# Shaping a minibinder for an IS110 family transposase

How can a small protein grip a surface that is part oily and part polar? On this target, an IS110 family transposase from Paenibacillaceae, the site is mostly helical, with leucine, valine and methionine lying among glutamines, serines and arginines. A binder must cover the nonpolar groups while leaving the polar ones with partners or water.

Target sequence: MLLMPICWESCTTKKNLSPLKKRDVQLLNLRYLTRQYESLTKMCVQTKLQFQTVLDQVSPTYKGVFGDIYSNISLRFLNEFPTSNLVLQSDEKMLKSKFTELLSSRRGRSENWICVRVTRLLNAAKQNPFQQTMYSSHLVNLRVLISLILQYQEHLSRLEENIDALAEEMQEYDLIQSIPGIGPKIAATI

The starting binder has 65 residues and three helices: MDEDTRAAVDRAREHIAIMRRFLAELPEGGAEEVRAFVETTIRILQDYIDGTIDLDELFRRLERQ

Modelled complex:
Amino acid sequence: MLLMPICWESCTTKKNLSPLKKRDVQLLNLRYLTRQYESLTKMCVQTKLQFQTVLDQVSPTYKGVFGDIYSNISLRFLNEFPTSNLVLQSDEKMLKSKFTELLSSRRGRSENWICVRVTRLLNAAKQNPFQQTMYSSHLVNLRVLISLILQYQEHLSRLEENIDALAEEMQEYDLIQSIPGIGPKIAATI
Amino acid sequence: MDEDTRAAVDRAREHIAIMRRFLAELPEGGAEEVRAFVETTIRILQDYIDGTIDLDELFRRLERQ
Repeated sequence: MLLMPICWESCTTKKNLSPLKKRDVQLLNLRYLTRQYESLTKMCVQTKLQFQTVLDQVSPTYKGVFGDIYSNISLRFLNEFPTSNLVLQSDEKMLKSKFTELLSSRRGRSENWICVRVTRLLNAAKQNPFQQTMYSSHLVNLRVLISLILQYQEHLSRLEENIDALAEEMQEYDLIQSIPGIGPKIAATI
Repeated sequence: MDEDTRAAVDRAREHIAIMRRFLAELPEGGAEEVRAFVETTIRILQDYIDGTIDLDELFRRLERQ
């Protein structure tokens, strides 16, 4: 509904008034991007609240394993090992190998980081009061929510990159406008 | 249909209802990828509800997105 008519293009002339029209287009684009970011953020927050409710019913001790339970590795691991029984049926070496497989960071996680997480994971699984309770309804809740959160986070990251790039472009225009000898109102094209 | 399966189908219906409300509130334009993802997820869940796919296939399709 917020799509405006193409009045910017219809107002454009060959007189190179584009610097002011370019800034107006940039502001409109920034508004669209930030509105999408806000909308998707609200949905992601609601989905995370639902995930938290489901996690509390299935594996409340999981919250202590990762610093951020919504991290990519945390969600992907939980998607493959949704129950404490699956974790406890695995040995320490297998869990370390799984974490190594799931990590894709160029900066890498240290062996110590992995070992700490595997220790926390095994302890959390032993302390889970619901170790024998995983119904199909809980799996549907959990894994649908995981899929949604991962996708929303990826889209939010791309929106943030686009917003930052546009804001940087607009900031560079302001810096160039301050340089002596450059036509102040015409130099909006960066 | 046993009680476990009925409960899972009910949860899938609840997810669909929430996602349809979200689709109705999405801004027009600029959200096409998110809309397509959510609509595909709804379709997969509906196939599970209809009995066209089982639980394992549901999760397999969700992972492939």

Every structure and change in binding described here is computed, not measured. Each design makes one replacement in the parent sequence, the best binder so far.

## His15Asn

Does His15Asn, in the binder's first helix, improve or worsen binding? It is predicted to worsen it.

Histidine hydrogen-bonds to the target's Asn141 and rests against it, Val144 and Leu145. Asparagine only grazes Leu145. Although polar, it is probably too short to span this mixed patch.

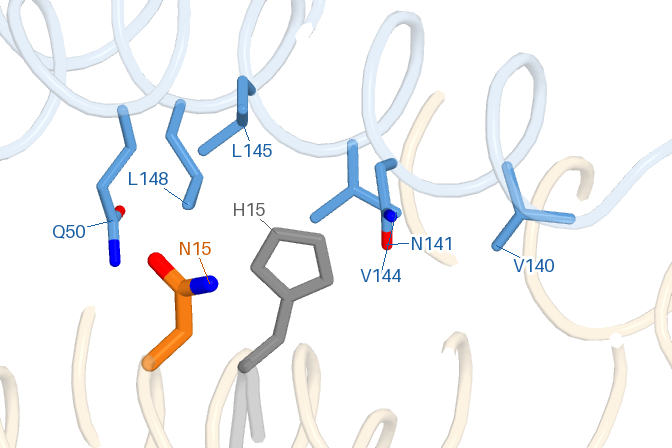
His15Asn near target Asn141, Val144 and Leu145, with the old side chain gray, the new one orange and target residues blue. These views use one predicted model apiece and draw its polar contacts as dashes; a bond that most other predictions lack is treated as absent in the text.

## Val38Leu

How does Val38Leu, in the second helix, alter the interaction? The modelled interaction is greatly enhanced.

Valine just brushes the target's Tyr152, while leucine lightly touches Leu148 as well. The binder's Phe22 also gains contact with target Gln46 and Tyr152. Leucine's own contacts are slim for such a gain, so the longer side chain may help by settling its neighbours. Val38Leu enters the parent sequence.

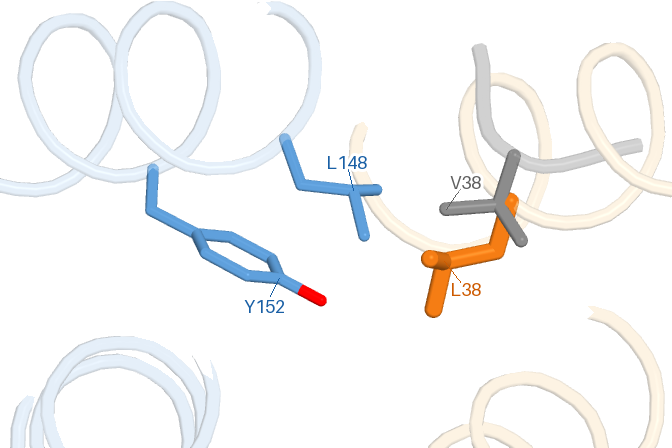
Val38Leu with target Leu148 and Tyr152.

## Ala8Leu

Does the Ala8Leu variant lose affinity for the target? Yes, the predicted loss is large.

This first-helix alanine sits against the target's Ser136. Leucine lies against Ser137 and Val140 instead, and the binder shifts. New contacts form elsewhere, but binder Asp4 loses its packing on Ser136 and its hydrogen bond to that residue's backbone. The helix seems to approach too closely here to accommodate leucine.

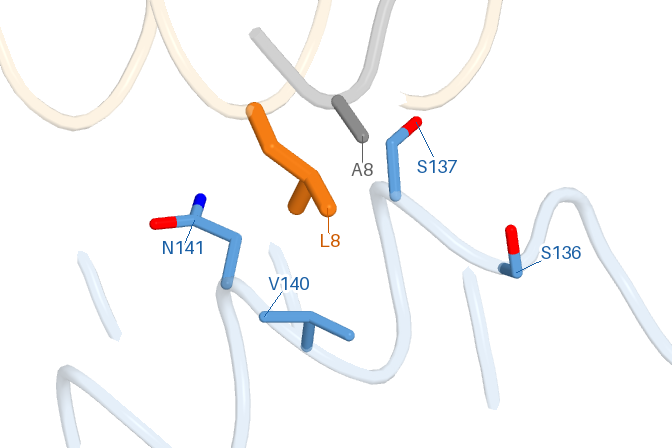
Ala8Leu with target Ser136, Ser137 and Val140.

## Glu63Thr

Is Glu63Thr, near the end of the third helix, a help, a hindrance or neither? A major hindrance, by prediction.

Glutamate only skims the target's Asn79 and Arg143. With threonine, the binder moves and this position meets target Leu150. The faint original contacts do not explain so large a loss, which may reflect the repositioning.

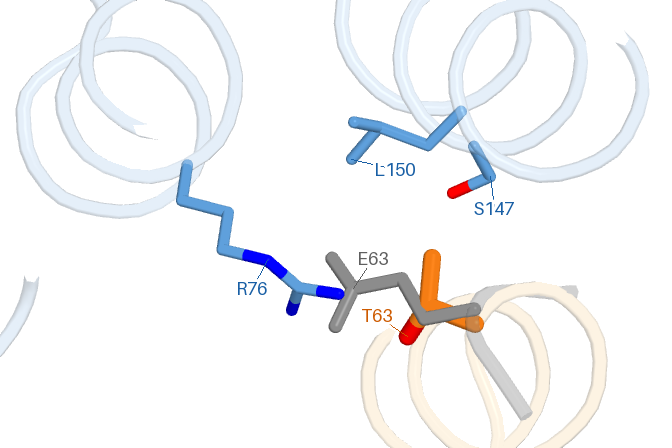
Glu63Thr near target Ser147 and Leu150, with the old binder laid onto the new pose.

## Phe22His

Say we build Phe22His into the first helix: gain, loss or no real change? A predicted gain.

Phenylalanine lies against the target's Met43, Gln46 and Tyr152. Histidine stays against Met43 and Tyr152, and its ring nitrogens allow hydrogen bonds to Gln46 and Tyr152. Satisfying these polar groups plausibly explains the benefit. In the adjoining binder loop, Leu26 also meets target Leu40, and the Gly29 and Gly30 backbones bond to target Tyr32, though binder Leu62 leaves target Val144. The parent sequence now carries Val38Leu + Phe22His.

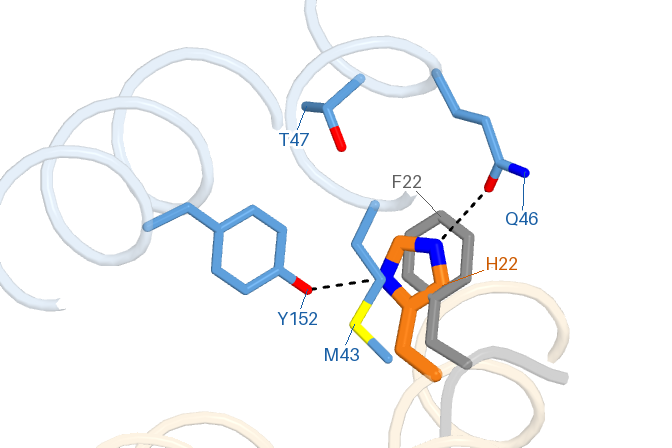
Phe22His with target Met43, Gln46 and Tyr152.

## Leu62Thr

Can you tell whether Leu62Thr, in the third helix, improves or worsens binding? Neither; the prediction looks neutral.

Leucine leans on the target's Arg143, whereas the smaller threonine scarcely reaches target Ser147. Some packing is lost elsewhere and new hydrogen bonds appear, perhaps balancing out. The parent sequence stays.

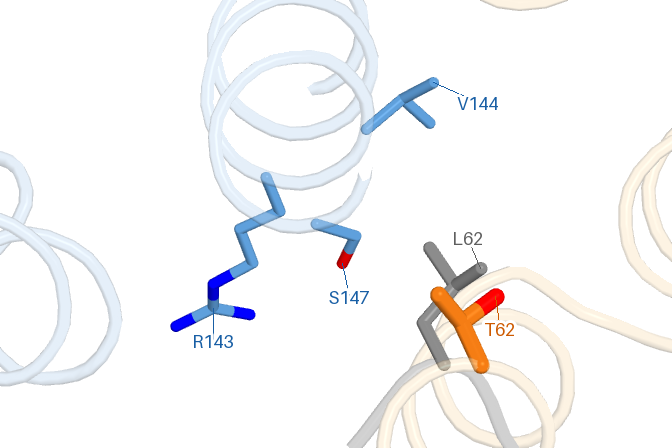
Leu62Thr with target Arg143 and Ser147.

## His15Tyr

What does His15Tyr do to the interaction? It leaves the computed interaction essentially unaltered.

Tyrosine preserves the hydrogen bond to the target's Asn141 and the packing on Val144 and Leu145, and extends to Val140. Unlike asparagine, either polar ring apparently has enough reach. With no advantage to tyrosine, histidine remains.

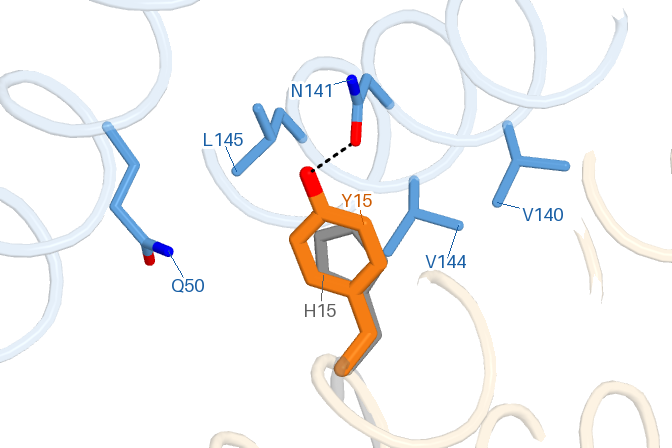
His15Tyr with target Val140, Asn141, Val144 and Leu145.

## Leu62Val

Does Leu62Val cost affinity? No, predicted affinity is preserved.

Like the similarly shaped threonine, valine gives up the target's Arg143 and only brushes Ser147. Polar and nonpolar side chains thus fare alike, suggesting that this position contributes little. Leucine is kept.

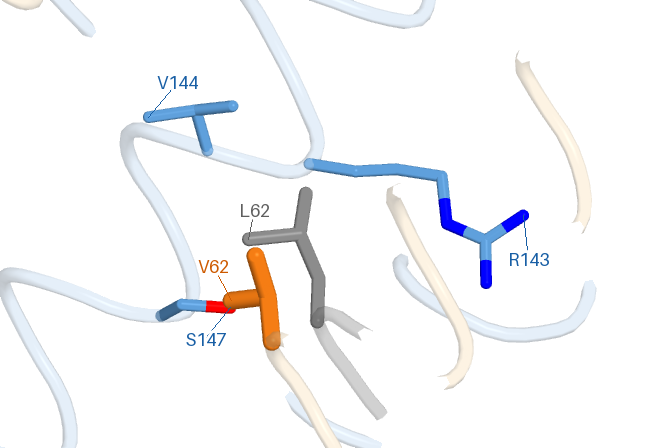
Leu62Val with target Arg143 and Ser147.

## Glu32Arg

What is your verdict on Glu32Arg, early in the second helix: help or hindrance? Neither, really, in the model.

Glutamate has no lasting target contact. Arginine reaches the target's Leu3, and binder Glu63 gains a salt bridge with target Arg143. These peripheral additions seem to count for little, and the replacement is not adopted.

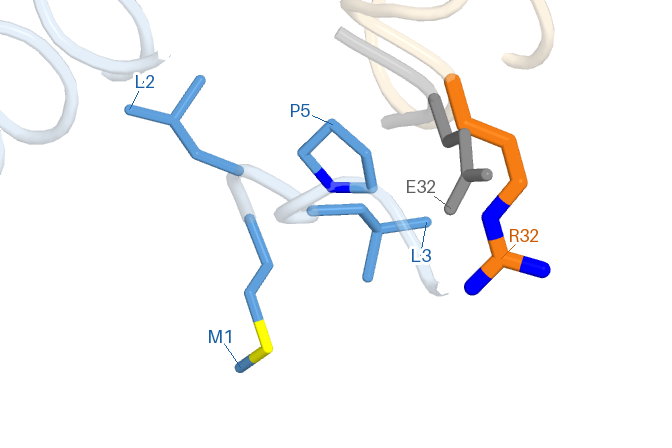
Glu32Arg near target Leu3.

## Glu63Gln

Suppose we introduce Glu63Gln: does binding rise, fall or hold? No real change is expected.

Glutamate grazes the target's Arg143, while glutamine makes no persistent contact. The charge appears dispensable, so threonine's penalty, seen in an earlier parent sequence, may instead stem from its short, branched shape, which suits helices poorly. Glutamate stays.

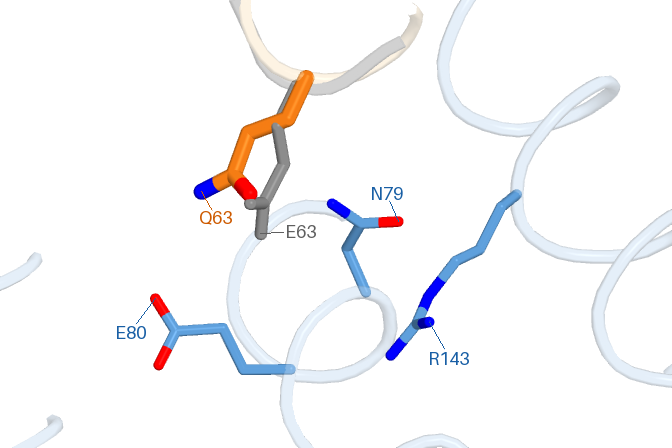
Glu63Gln near target Asn79 and Arg143.

## Glu32Pro

Can you tell me whether Glu32Pro improves or worsens binding to the target? Neither; it is predicted to be neutral.

Glutamate and proline both lack a lasting hold on the target. Proline often disrupts helices, but it is probably tolerated here because a helix's first turn does not need the backbone NH that proline lacks. The parent sequence is unchanged.

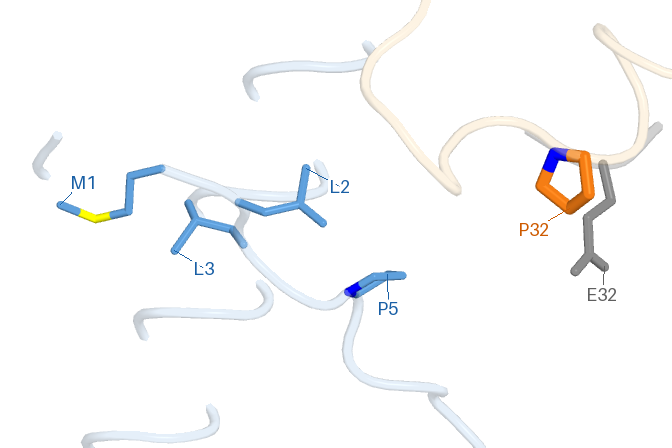
Glu32Pro near target Met1, Leu2, Leu3 and Pro5.

## Ala7Gln

How does Ala7Gln, in the first helix, affect the interaction? The modelled interaction stays about the same.

Both side chains merely skim the target's Ser137, and binder Gly30 loses its bond to target Tyr32 without evident cost. Position 7 seems to have room that neighbouring position 8 lacks, but using it gains nothing, so alanine remains.

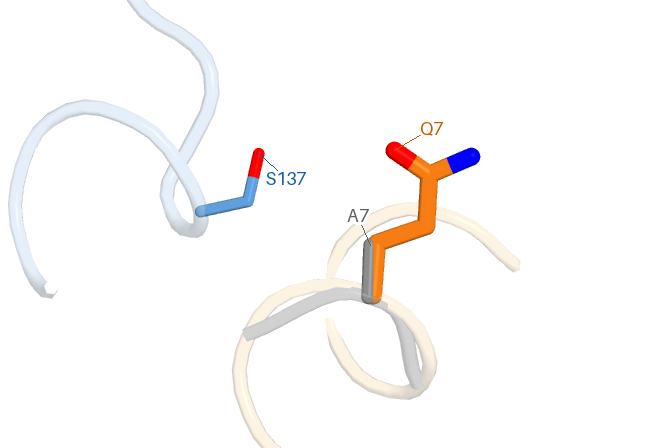
Ala7Gln with target Ser137.

## His22Arg

Is affinity lost with His22Arg? No, computed affinity holds.

Arginine keeps the target's Met43, gives up Tyr152, and hydrogen-bonds to Gln46, Thr47 and Gln50. The binder shifts, parting its His15 from a bond with target Asn141 and its Leu26 from target Leu40 and Met43. The new bonds may only repay these losses, and histidine is retained.

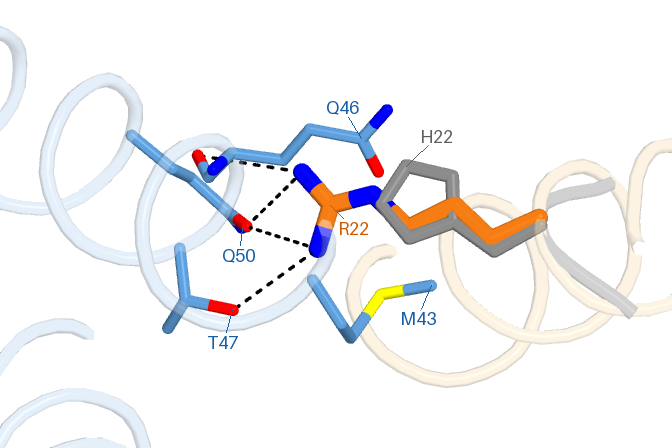
His22Arg with target Met43, Gln46, Thr47 and Gln50, with the old binder laid onto the new pose.

## Ile18Glu

Would you call Ile18Glu, in the first helix, a help or a hindrance? Neither, as predicted here.

Isoleucine hardly touches the target's Gln50, whereas glutamate hydrogen-bonds to Gln46 and Gln50. However, the binder's loop loses its bonds to target Tyr32, and water competes well for a carboxylate. Either could cancel the benefit. Isoleucine stays.

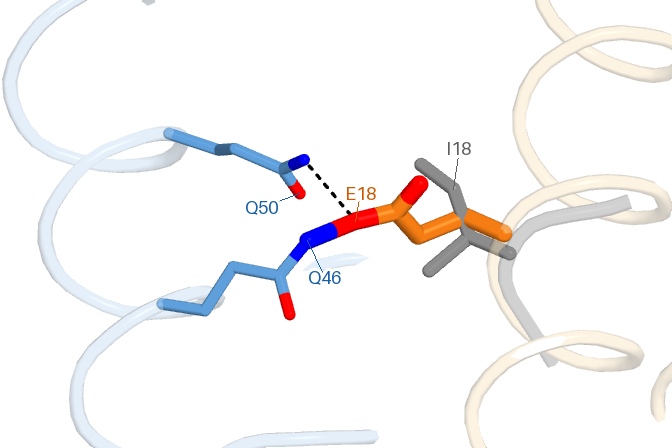
Ile18Glu with target Gln46 and Gln50.

## Phe59Gln

Say we put Phe59Gln into the third helix: gain, loss or no real change? No real change is predicted.

Phenylalanine covers the target's Leu139, Val140 and Arg143. Glutamine stays against Arg143 and hydrogen-bonds to it and to the backbone of target Asn79, while binder Tyr48 picks up Val140. Polar contacts and neighbouring packing apparently stand in for the ring. The parent sequence keeps phenylalanine.

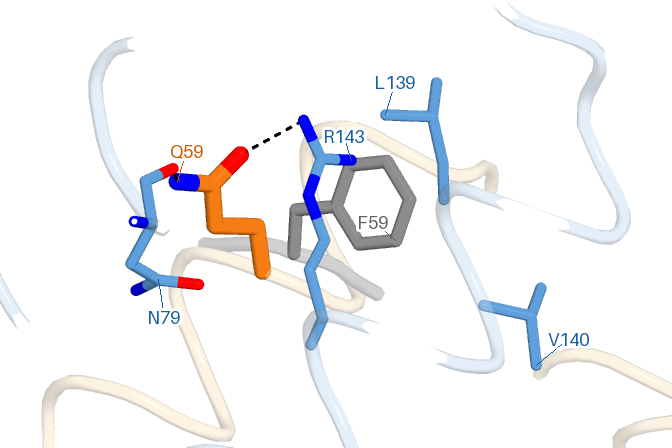
Phe59Gln with target Asn79, Leu139, Val140 and Arg143.

## Leu62Gln

Does Leu62Gln strengthen or weaken binding? Neither; the computed effect looks neutral.

Glutamine trades leucine's contact with the target's Arg143 for packing and a hydrogen bond at Ser147, and its backbone bonds to target Gln151. Even so, it does no better than threonine or valine, suggesting a permissive position. Leucine remains.

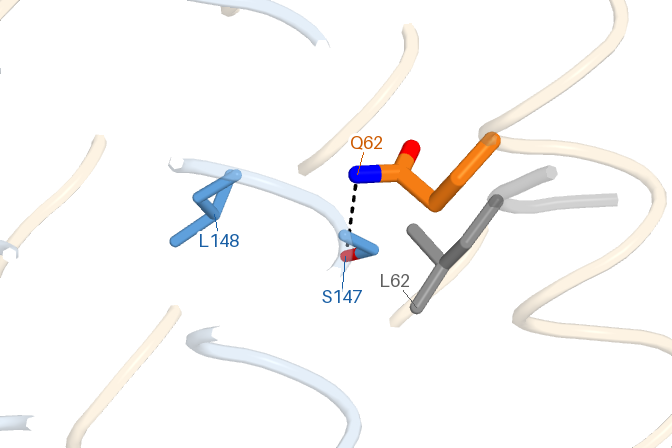
Leu62Gln near target Ser147 and Leu148, with the old binder laid onto the new pose.

## The resulting binder

The best design is Val38Leu + Phe22His, with a confidently modelled interface and far better predicted binding than the starting binder.

Its sequence: MDEDTRAAVDRAREHIAIMRRHLAELPEGGAEEVRAFLETTIRILQDYIDGTIDLDELFRRLERQ

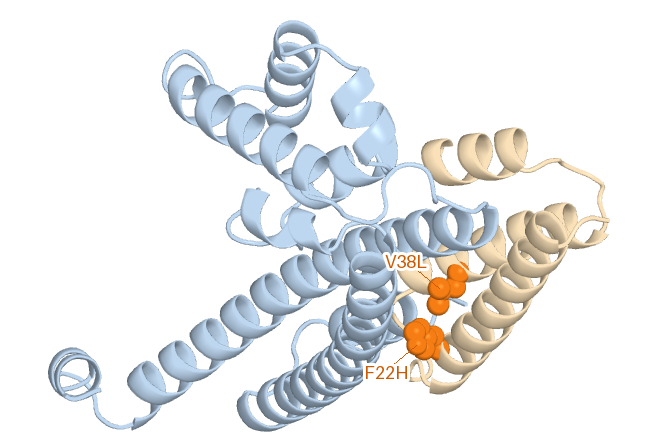
The final complex, with the target pale blue, the binder pale orange and the side chains that differ from the start as orange spheres.

## What this target wants

The predictions favor close packing around the target's Tyr152, with leucine rather than valine at binder position 38. At position 22 they favor a side chain that both lies against target Met43 and hydrogen-bonds to target Gln46, as histidine and arginine do. Position 15 is best served by a polar ring, histidine or tyrosine, spanning target Asn141, Val144 and Leu145. Position 8 does better with small alanine, beside the bonds from binder Asp4 to target Ser136.

Other modelled contacts go untested, including binder Met19 and Phe37 on target Leu148, binder Val34 on target Leu40, Tyr152 and His155, and the salt bridge from binder Glu33 to target Arg158.

Binder positions 7, 18, 32, 59 and 62 tolerate the replacements tried, and extra hydrogen bonds there bring no predicted gain. The predictions argue against shortening position 15 to asparagine, and strongly against leucine at 8 or threonine at 63, both of which displace the binder.